# Fitting a minibinder to a bacterial response regulatory domain

How does a small helical protein recognize a surface that is greasy in one place and charged in the next? Our target, a bacterial response regulatory domain-containing protein, sets exposed hydrophobic side chains beside carboxylates and backbone groups. A binder has to cover the former while finding partners for any polar group it takes away from water.

The target sequence: MTKEDIKILLVDDEKQFVDTLAERLAMRGFEARVAYDGPEALKAVELPTDVIVLDLRMPGMDGFEVLRNVKKSNPQVQVIILTGHGGDAEEQTAYRMGAYNFLRKPMDIEELLSSIRMAYRDKLENAMVAVSMAEGGDFEAARDVLNEKDLLAEHK

The starting minibinder, 86 residues long: SGYSPEDNYELVSDLMVQVVPLFENFEEYDEFRQDIQGDVVKYRRRNEAAGGDAEERRRIRSEFYDLVLRRFEEFQAEKAAERAAQ

Here is the predicted structure of the unmutated complex.
Amino acid sequence: MTKEDIKILLVDDEKQFVDTLAERLAMRGFEARVAYDGPEALKAVELPTDVIVLDLRMPGMDGFEVLRNVKKSNPQVQVIILTGHGGDAEEQTAYRMGAYNFLRKPMDIEELLSSIRMAYRDKLENAMVAVSMAEGGDFEAARDVLNEKDLLAEHK
Amino acid sequence: SGYSPEDNYELVSDLMVQVVPLFENFEEYDEFRQDIQGDVVKYRRRNEAAGGDAEERRRIRSEFYDLVLRRFEEFQAEKAAERAAQ
Repeated sequence: MTKEDIKILLVDDEKQFVDTLAERLAMRGFEARVAYDGPEALKAVELPTDVIVLDLRMPGMDGFEVLRNVKKSNPQVQVIILTGHGGDAEEQTAYRMGAYNFLRKPMDIEELLSSIRMAYRDKLENAMVAVSMAEGGDFEAARDVLNEKDLLAEHK
Repeated sequence: SGYSPEDNYELVSDLMVQVVPLFENFEEYDEFRQDIQGDVVKYRRRNEAAGGDAEERRRIRSEFYDLVLRRFEEFQAEKAAERAAQ
């Protein structure tokens, strides 16, 4: 079993569901921490976290409130909504608030794993863009990469 | 060789990299990304559903590229108006 090095937090008030999901991820080499409510989730993200898998319906602090707080305090952390509830309006709201993806229960575990991997890659790319912009107009390097696309396209 | 989900991610990433220099700062870039994420997810789902149909995938790619450019122009117009109002 190949271990993945993505730091995952699962957030859901249904303890048996989330504990079982963590076991299924572990069987596939994905270690995950768990939180059973919003306040636990916000405390848990004080430790290094790459991807949060987050349920919307929880007693007290709901998932949208968690999403808002995470994106405000740790904008680089990727959030995937995994919920049994919510329609298209909630899905679009989640994206506007910064969610990477919106998955519905019951879900295909392989779809979830694919989404986690893609969210992590997106996180790394965003970090690269942020560094590029912070270095103050080193954008000539980005243009050089774009100009080299014709050359690299010969290899794709 | 077949088309994979990772190829869809790379295409979106390559397109977003092209627009990076046109943003005032990272915060505006990140805001735009959040603004279009719903469309990105729809594009990926449509492209995966097309499977091995290369003509359909090319059509979807063209539609997505046009959509991103339109959304980018709308976003820039909104930001220009906000700056003018300050």

Every structure and outcome here comes from computational prediction, not from an experiment. Each step edits the running best, and its edits carry forward only if it ranks better. Residues belong to the binder unless I assign them to the target.

## Step 1: Ser13Asp and Pro21Leu

We begin on helix 1, where Ser13 hydrogen-bonds to target Glu125 and Pro21 rests against target Phe139. The variant is a poorer predicted binder, with no reliable pose. Aspartate may repel the glutamate, though the proline edit could also matter.

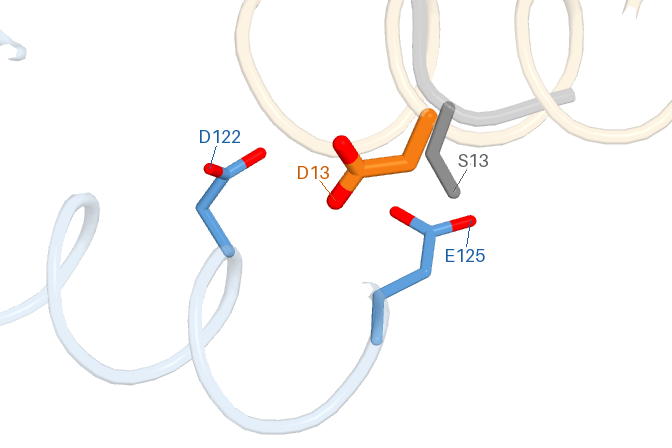
Ser13Asp overlaid on the earlier pose near target Asp122 and Glu125, with the old side chain gray, the new orange and the target blue. Only one of the repeated predictions is pictured each time, with dashes for its possible hydrogen bonds; only those that persist from model to model count as bonds in the text.

## Step 2: Gln34Asp, Arg44Phe and Arg45Val

On helix 2, Gln34 touches target Gly98, Arg44 hydrogen-bonds to target Tyr100, and Arg45 engages the target's Glu91 and Phe102 backbone. This design ranks far worse and cannot be placed with confidence. Removing two positive charges and adding a negative one plausibly suits this acidic surface badly.

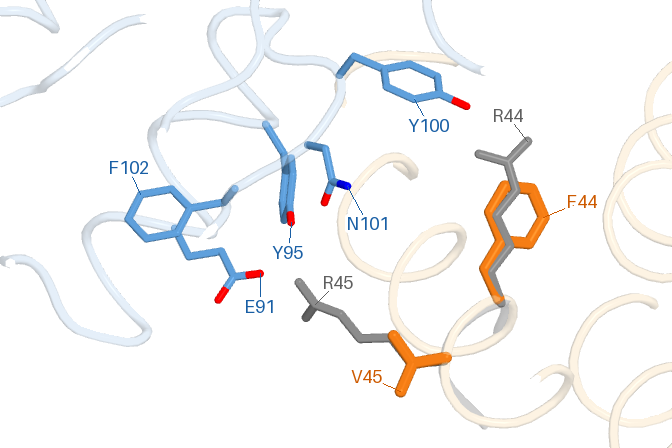
Arg45Val and Arg44Phe overlaid on the earlier pose near target Glu91, Tyr100 and Phe102.

## Step 3: Gly38Tyr and Val41Gln

Midway along helix 2, Gly38 grazes target Gln92 and Tyr95, and Val41 leans on that tyrosine. We get a better predicted binder and keep both edits. Tyr38 lies against target Glu91, Gln92 and Tyr95 and hydrogen-bonds to target Asp88, while Gln41 bonds to the target's Tyr100 backbone. Filling a gap and pairing a backbone group may both help.

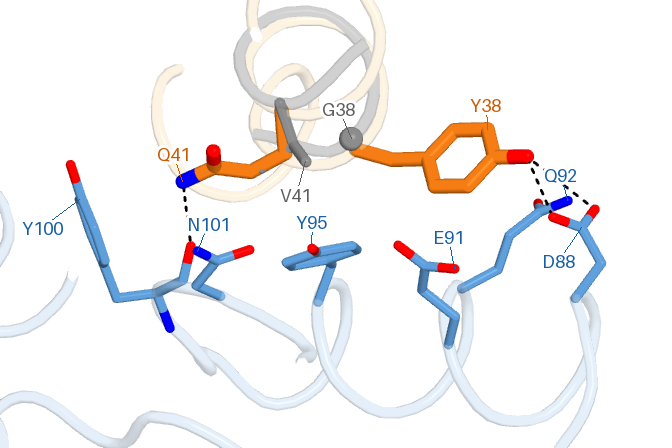
Val41Gln and Gly38Tyr with target Asp88, Tyr95 and Tyr100.

## Step 4: Val17Met, Tyr29Phe and Gln34Ala

Val17, on helix 1, contacts target Phe139, Glu140 and Arg143. On helix 2, Tyr29 covers target Val129 and Met133, and Gln34 meets target Gly98. The result ranks better and becomes the running best. Met17 and Phe29 both sit on target Val129, while Ala34 makes little contact. Flexible methionine may cover that hydrophobic spot well, but no edit is isolated.

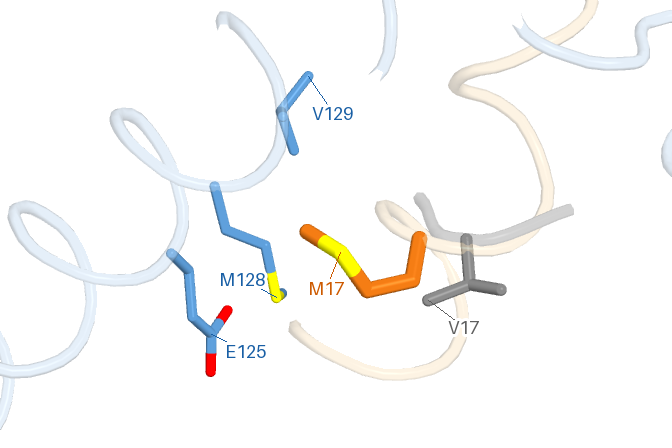
Val17Met near target Glu125, Met128 and Val129, with the old binder overlaid on the new pose.

## Step 5: Val20Leu and Phe26Ala

Val20 touches target Val129, and Phe26, early in helix 2, spans target Asn126, Val129, Ala130 and Met133. We expect a far weaker binder from this pair. Leu20 reaches target Val129 and Met133, but Ala26 only brushes the latter. Losing the ring's broad coverage is the likely cost.

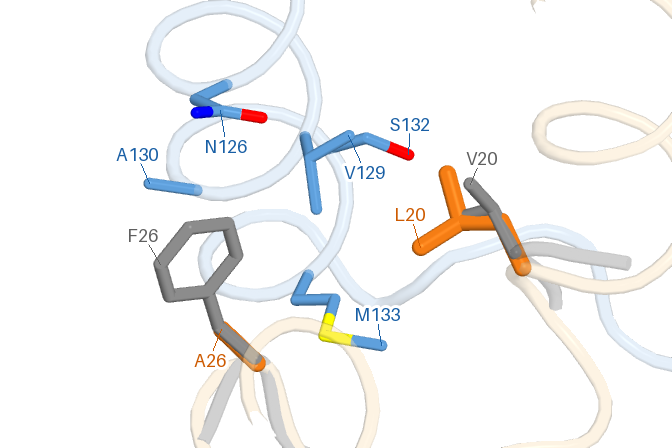
Val20Leu and Phe26Ala with target Val129, Ala130 and Met133.

## Step 6: Pro5Glu, Gln18Glu and Phe26Ala

Pro5 skims target Ser114 and Met118, Gln18 contacts target Lys149, and Phe26 covers its hydrophobic patch. The variant ranks worse. In a shifted pose, Glu5 hydrogen-bonds to target Ser114, Glu18 has no lasting partner, and Ala26 retains only target Ala130. Suspicion again falls on the missing ring.

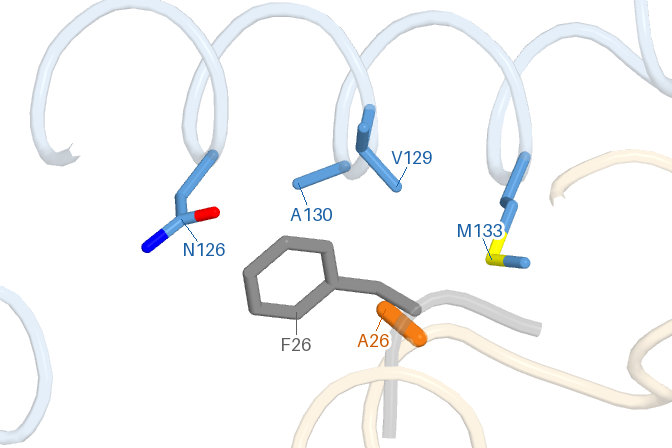
Phe26Ala with target Asn126, Val129, Ala130 and Met133.

## Step 7: Met17Ala and Ala34Gln

Met17 rests on target Val129, while Ala34 hardly reaches target Tyr95 and Arg96. This is a poorer predicted binder. The pose moves, Ala17 loses contact, and Gln34 touches only lightly. Alanine is probably too short to replace methionine's packing.

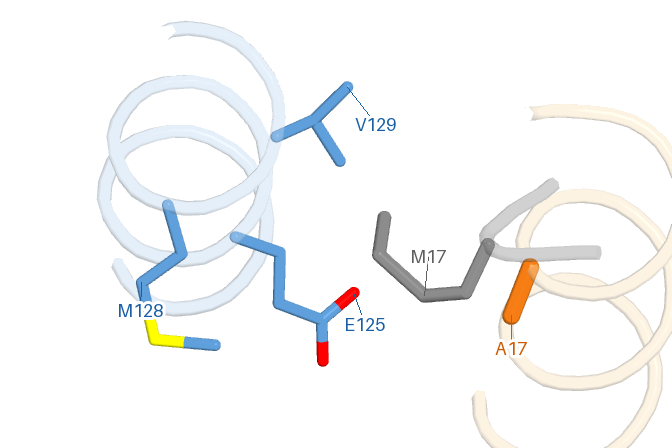
Met17Ala with target Glu125, Met128 and Val129.

## Step 8: Asn25Ser, Asp30Leu and Ala34Gln

Loop residue Asn25 grazes target Met133, Asp30 on helix 2 has no stable partner, and Ala34 skims target Tyr95 and Arg96. The design ranks better, so all three edits stay. The new side chains touch lightly, Leu30 near target Asn126. Elsewhere, Tyr9 gains a hydrogen bond to the target's Arg121 backbone, and Met17 reaches target Glu125. Shedding a negative charge near an acidic helix may help.

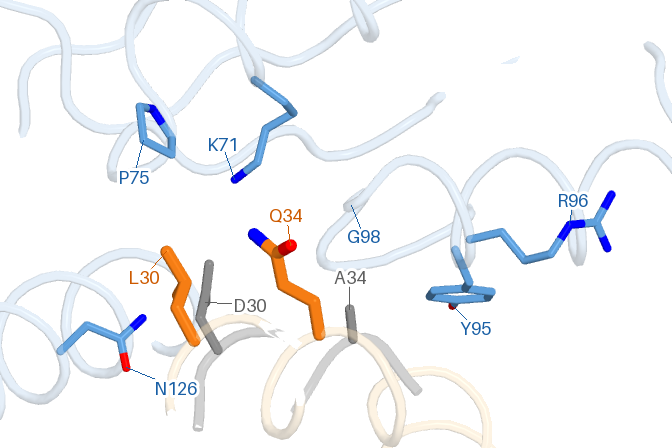
Ala34Gln and Asp30Leu with target Pro75, Tyr95, Gly98 and Asn126.

## Step 9: Gln18Glu, Val20Leu and Arg44Tyr

Gln18 now lacks a steady contact, Val20 touches target Val129, and Arg44 hydrogen-bonds to target Tyr100. The ranking is essentially unchanged, and the running best stands. Glu18 stays free, Leu20 keeps the valine's contact, and Tyr44 meets target Met118. These positions seem tolerant, unless the effects cancel.

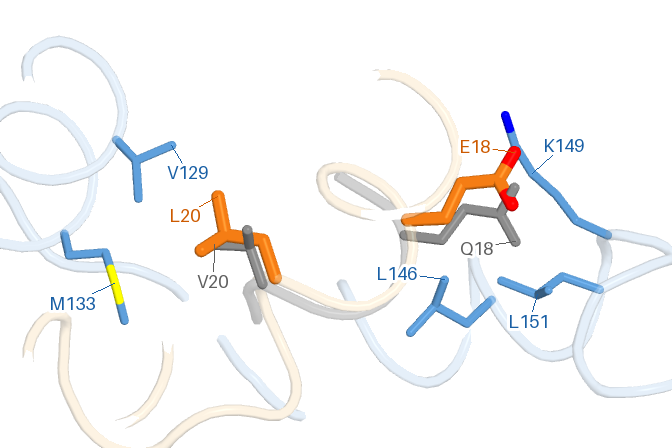
Val20Leu and Gln18Glu near target Val129 and Lys149, with the old binder overlaid on the new pose.

## Step 10: Phe26Val and Phe29Tyr

Both rings contact target Val129, and Phe26 also covers target Asn126 and Ala130. Predicted binding is about level, so neither edit is kept. The pose shifts: Val26 meets target Ala130 and Met133, Tyr29 holds target Val129, and Gln34 gains hydrogen bonds to the target backbone. Those gains may offset the smaller side chain at 26.

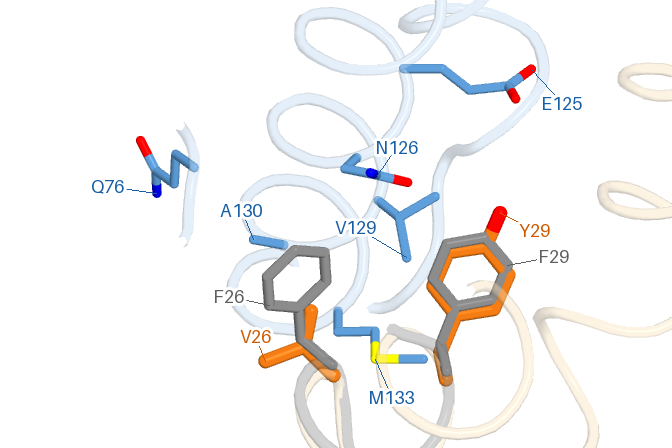
Phe26Val and Phe29Tyr with target Val129, Ala130 and Met133.

## Step 11: Phe26Tyr and Gln41Leu

Phe26 sits on the same patch, and Gln41 hydrogen-bonds to the target's Tyr100 backbone. This pair ranks far worse. Tyr26 keeps the ring's contacts and Leu41 still touches target Tyr95 and Asn101, but leucine's side chain cannot make the bond. That loss, or the cost of burying a new hydroxyl, could be responsible.

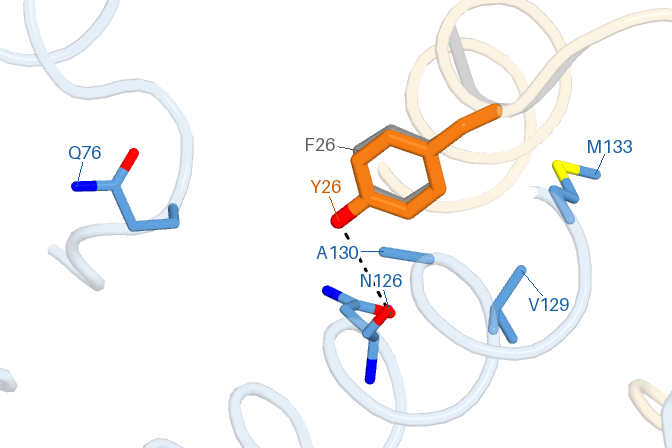
Phe26Tyr with target Asn126, Val129, Ala130 and Met133.

## Step 12: Ser13Thr, Phe26Leu and Phe29Arg

Ser13 bonds to target Glu125, and the two phenylalanines share target Val129. The outcome is a far poorer predicted binder. Thr13 keeps its bond and Arg29 adds a salt bridge to target Glu125, but Tyr9 loses its bond there and Leu26 leaves target Val129. The new ion pair apparently cannot repay the disruption.

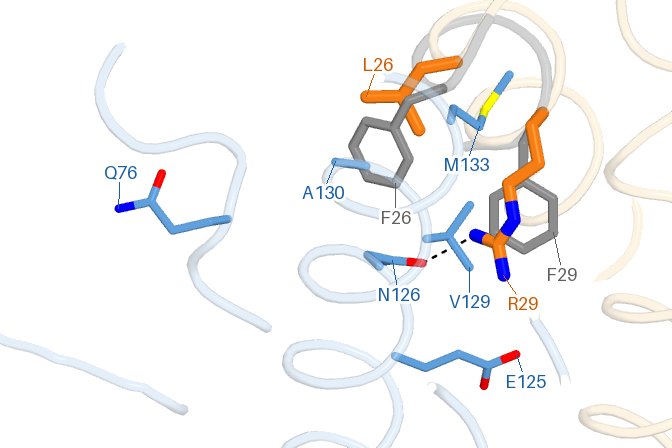
Phe26Leu and Phe29Arg with target Glu125, Asn126 and Val129.

## Step 13: Ser13Tyr, Phe23Lys and Arg44Lys

Ser13 and Arg44 hydrogen-bond to target Glu125 and Tyr100 respectively, and loop residue Phe23 brushes target Met133. The variant is expected to bind more weakly. It docks differently, with Tyr13 unpartnered, Lys23 near target Glu4 and Lys44 on target Gly136. Tyrosine may fit serine's place poorly, though the rearrangement obscures the cause.

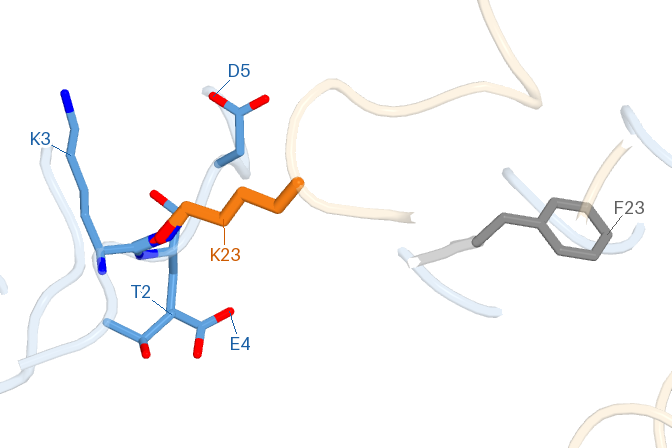
Phe23Lys near target Lys3 and Glu4, with the old binder overlaid on the new pose.

## Step 14: Pro5Ala, Arg33Tyr and Gln34Glu

Pro5 and Gln34 make glancing contacts, while Arg33 on helix 2 forms a salt bridge with target Asp122. The design ranks far worse, and no dependable pose emerges. Removing that bridge and adding an acid next door is a plausible cause.

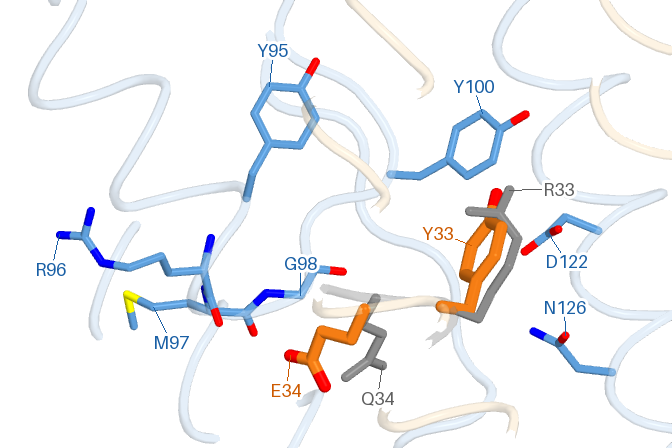
Arg33Tyr and Gln34Glu overlaid on the earlier pose near target Tyr95, Gly98 and Asp122.

## Step 15: Met17Phe and Arg33Ser

Met17 lies across target Glu125 and Val129, and Arg33 pairs with target Asp122. Predicted binding is far weaker, again without a trustworthy pose. Losing Arg33 is common to this step and the previous one, which suggests an anchoring role, although the rigid Phe17 may also fit badly.

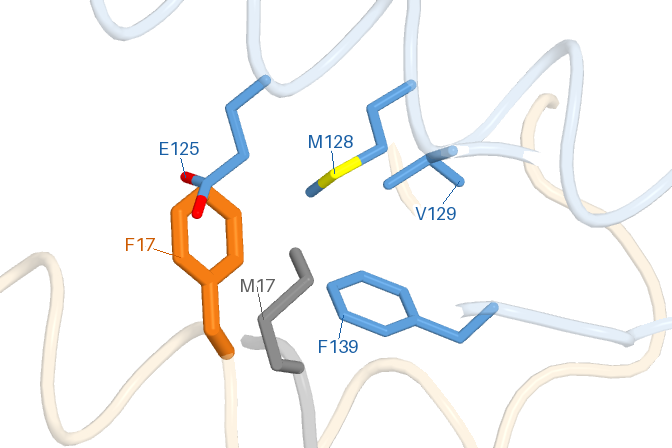
Met17Phe overlaid on the earlier pose near target Glu125, Val129 and Phe139.

## Step 16: Asp7Gly and Arg45Asn

Asp7 on helix 1 has no regular target contact, whereas Arg45 forms a salt bridge with target Glu91. This one ranks worse. Asn45 finds no partner, and Gln41 loses its backbone bond. Asparagine probably lacks the reach and charge needed, and glycine may also loosen helix 1.

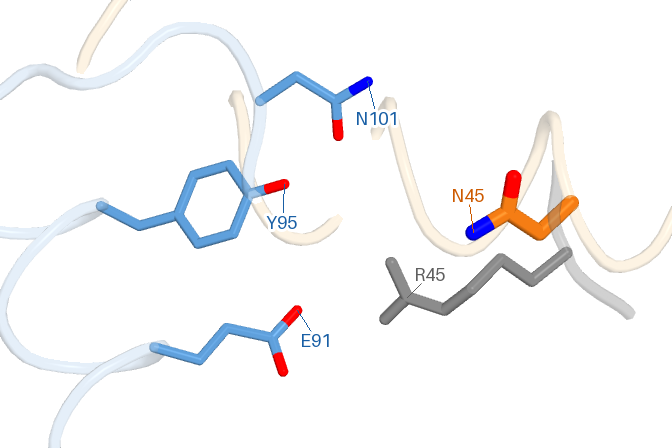
Arg45Asn with target Glu91, Tyr95 and Asn101.

## Step 17: Phe29Tyr and Arg44Tyr

Phe29 rests on target Val129, and Arg44 bonds to target Tyr100. Together the edits give a better predicted binder, our new running best. Tyr29 keeps its contact and Tyr44 only grazes target Tyr100, but the pose shifts and Gln34 bonds to the backbone of target Tyr95 and Ala99. The benefit may be indirect, though those bonds also appear in steps 10 and 12 without a better ranking.

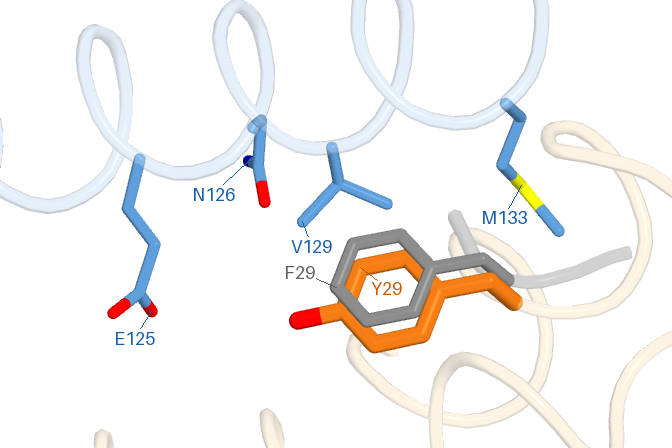
Phe29Tyr with target Glu125, Asn126, Val129 and Met133.

## Step 18: Ser13Tyr, Phe23Met and Arg45His

Ser13 bonds to target Glu125, Phe23 skims target Met133, and Arg45 pairs with target Glu91. The variant ranks worse. Tyr13 contacts target Glu125, Met128 and Arg143, but Met17 loses its hold on target Glu125 and Val129. Met23 changes little, and His45 makes no bridge. Crowding on helix 1 and the lost ion pair could both contribute.

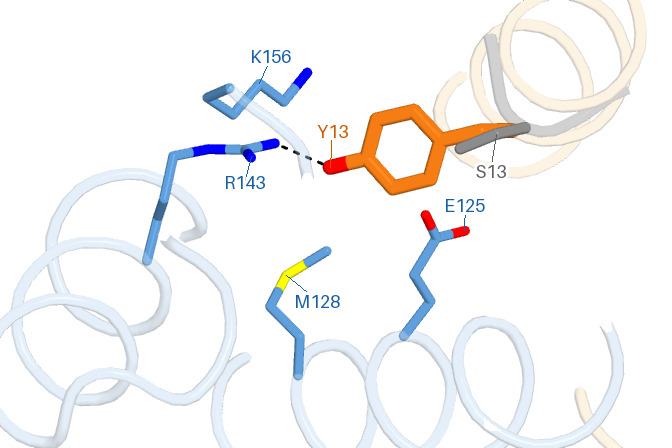
Ser13Tyr with target Glu125, Met128 and Arg143.

## Val17Met, Asn25Ser, Asp30Leu, Gly38Tyr, Val41Gln and Arg44Tyr together

The overall best comes from step 17 and ranks far better than the start, with a confidently predicted interface. It carries these six edits, with positions 29 and 34 back at their original residues.

Its sequence: SGYSPEDNYELVSDLMMQVVPLFESFEEYLEFRQDIQYDVQKYYRRNEAAGGDAEERRRIRSEFYDLVLRRFEEFQAEKAAERAAQ

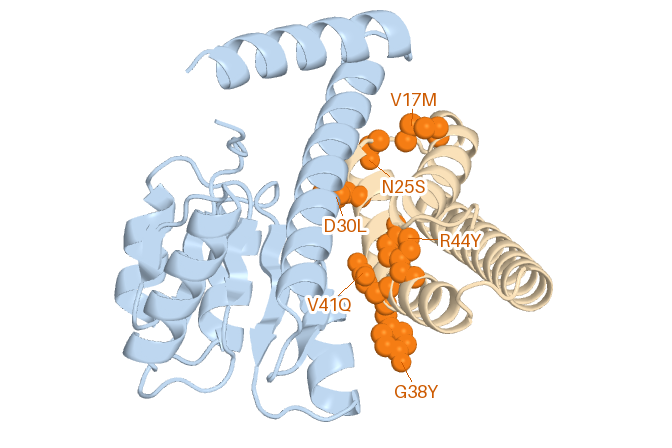
The final complex, with the target pale blue, the binder pale orange and side chains that differ from the start as orange spheres.

So what does this target want? The predictions favor hydrophobic cover around target Val129, supplied by a long Met17, a compact Val20 and aromatic rings at 26 and 29. They favor arginines at 33 and 45, facing target Asp122 and Glu91. Around target Tyr95, they favor a ring at 38 and glutamines at 34, 37 and 41 that hydrogen-bond to the target backbone. On helix 1, Tyr9 lies against target Met118, Arg121 and Asp122, while the small, polar Ser13 meets target Glu125.

Position 44 can do without its arginine. Designs fare worse when they lose either salt bridge, cut 17 or 26 to alanine, put an acid or a large ring at 13, charge position 29, or make 41 nonpolar. Because the edits come in groups, each of these preferences remains an inference.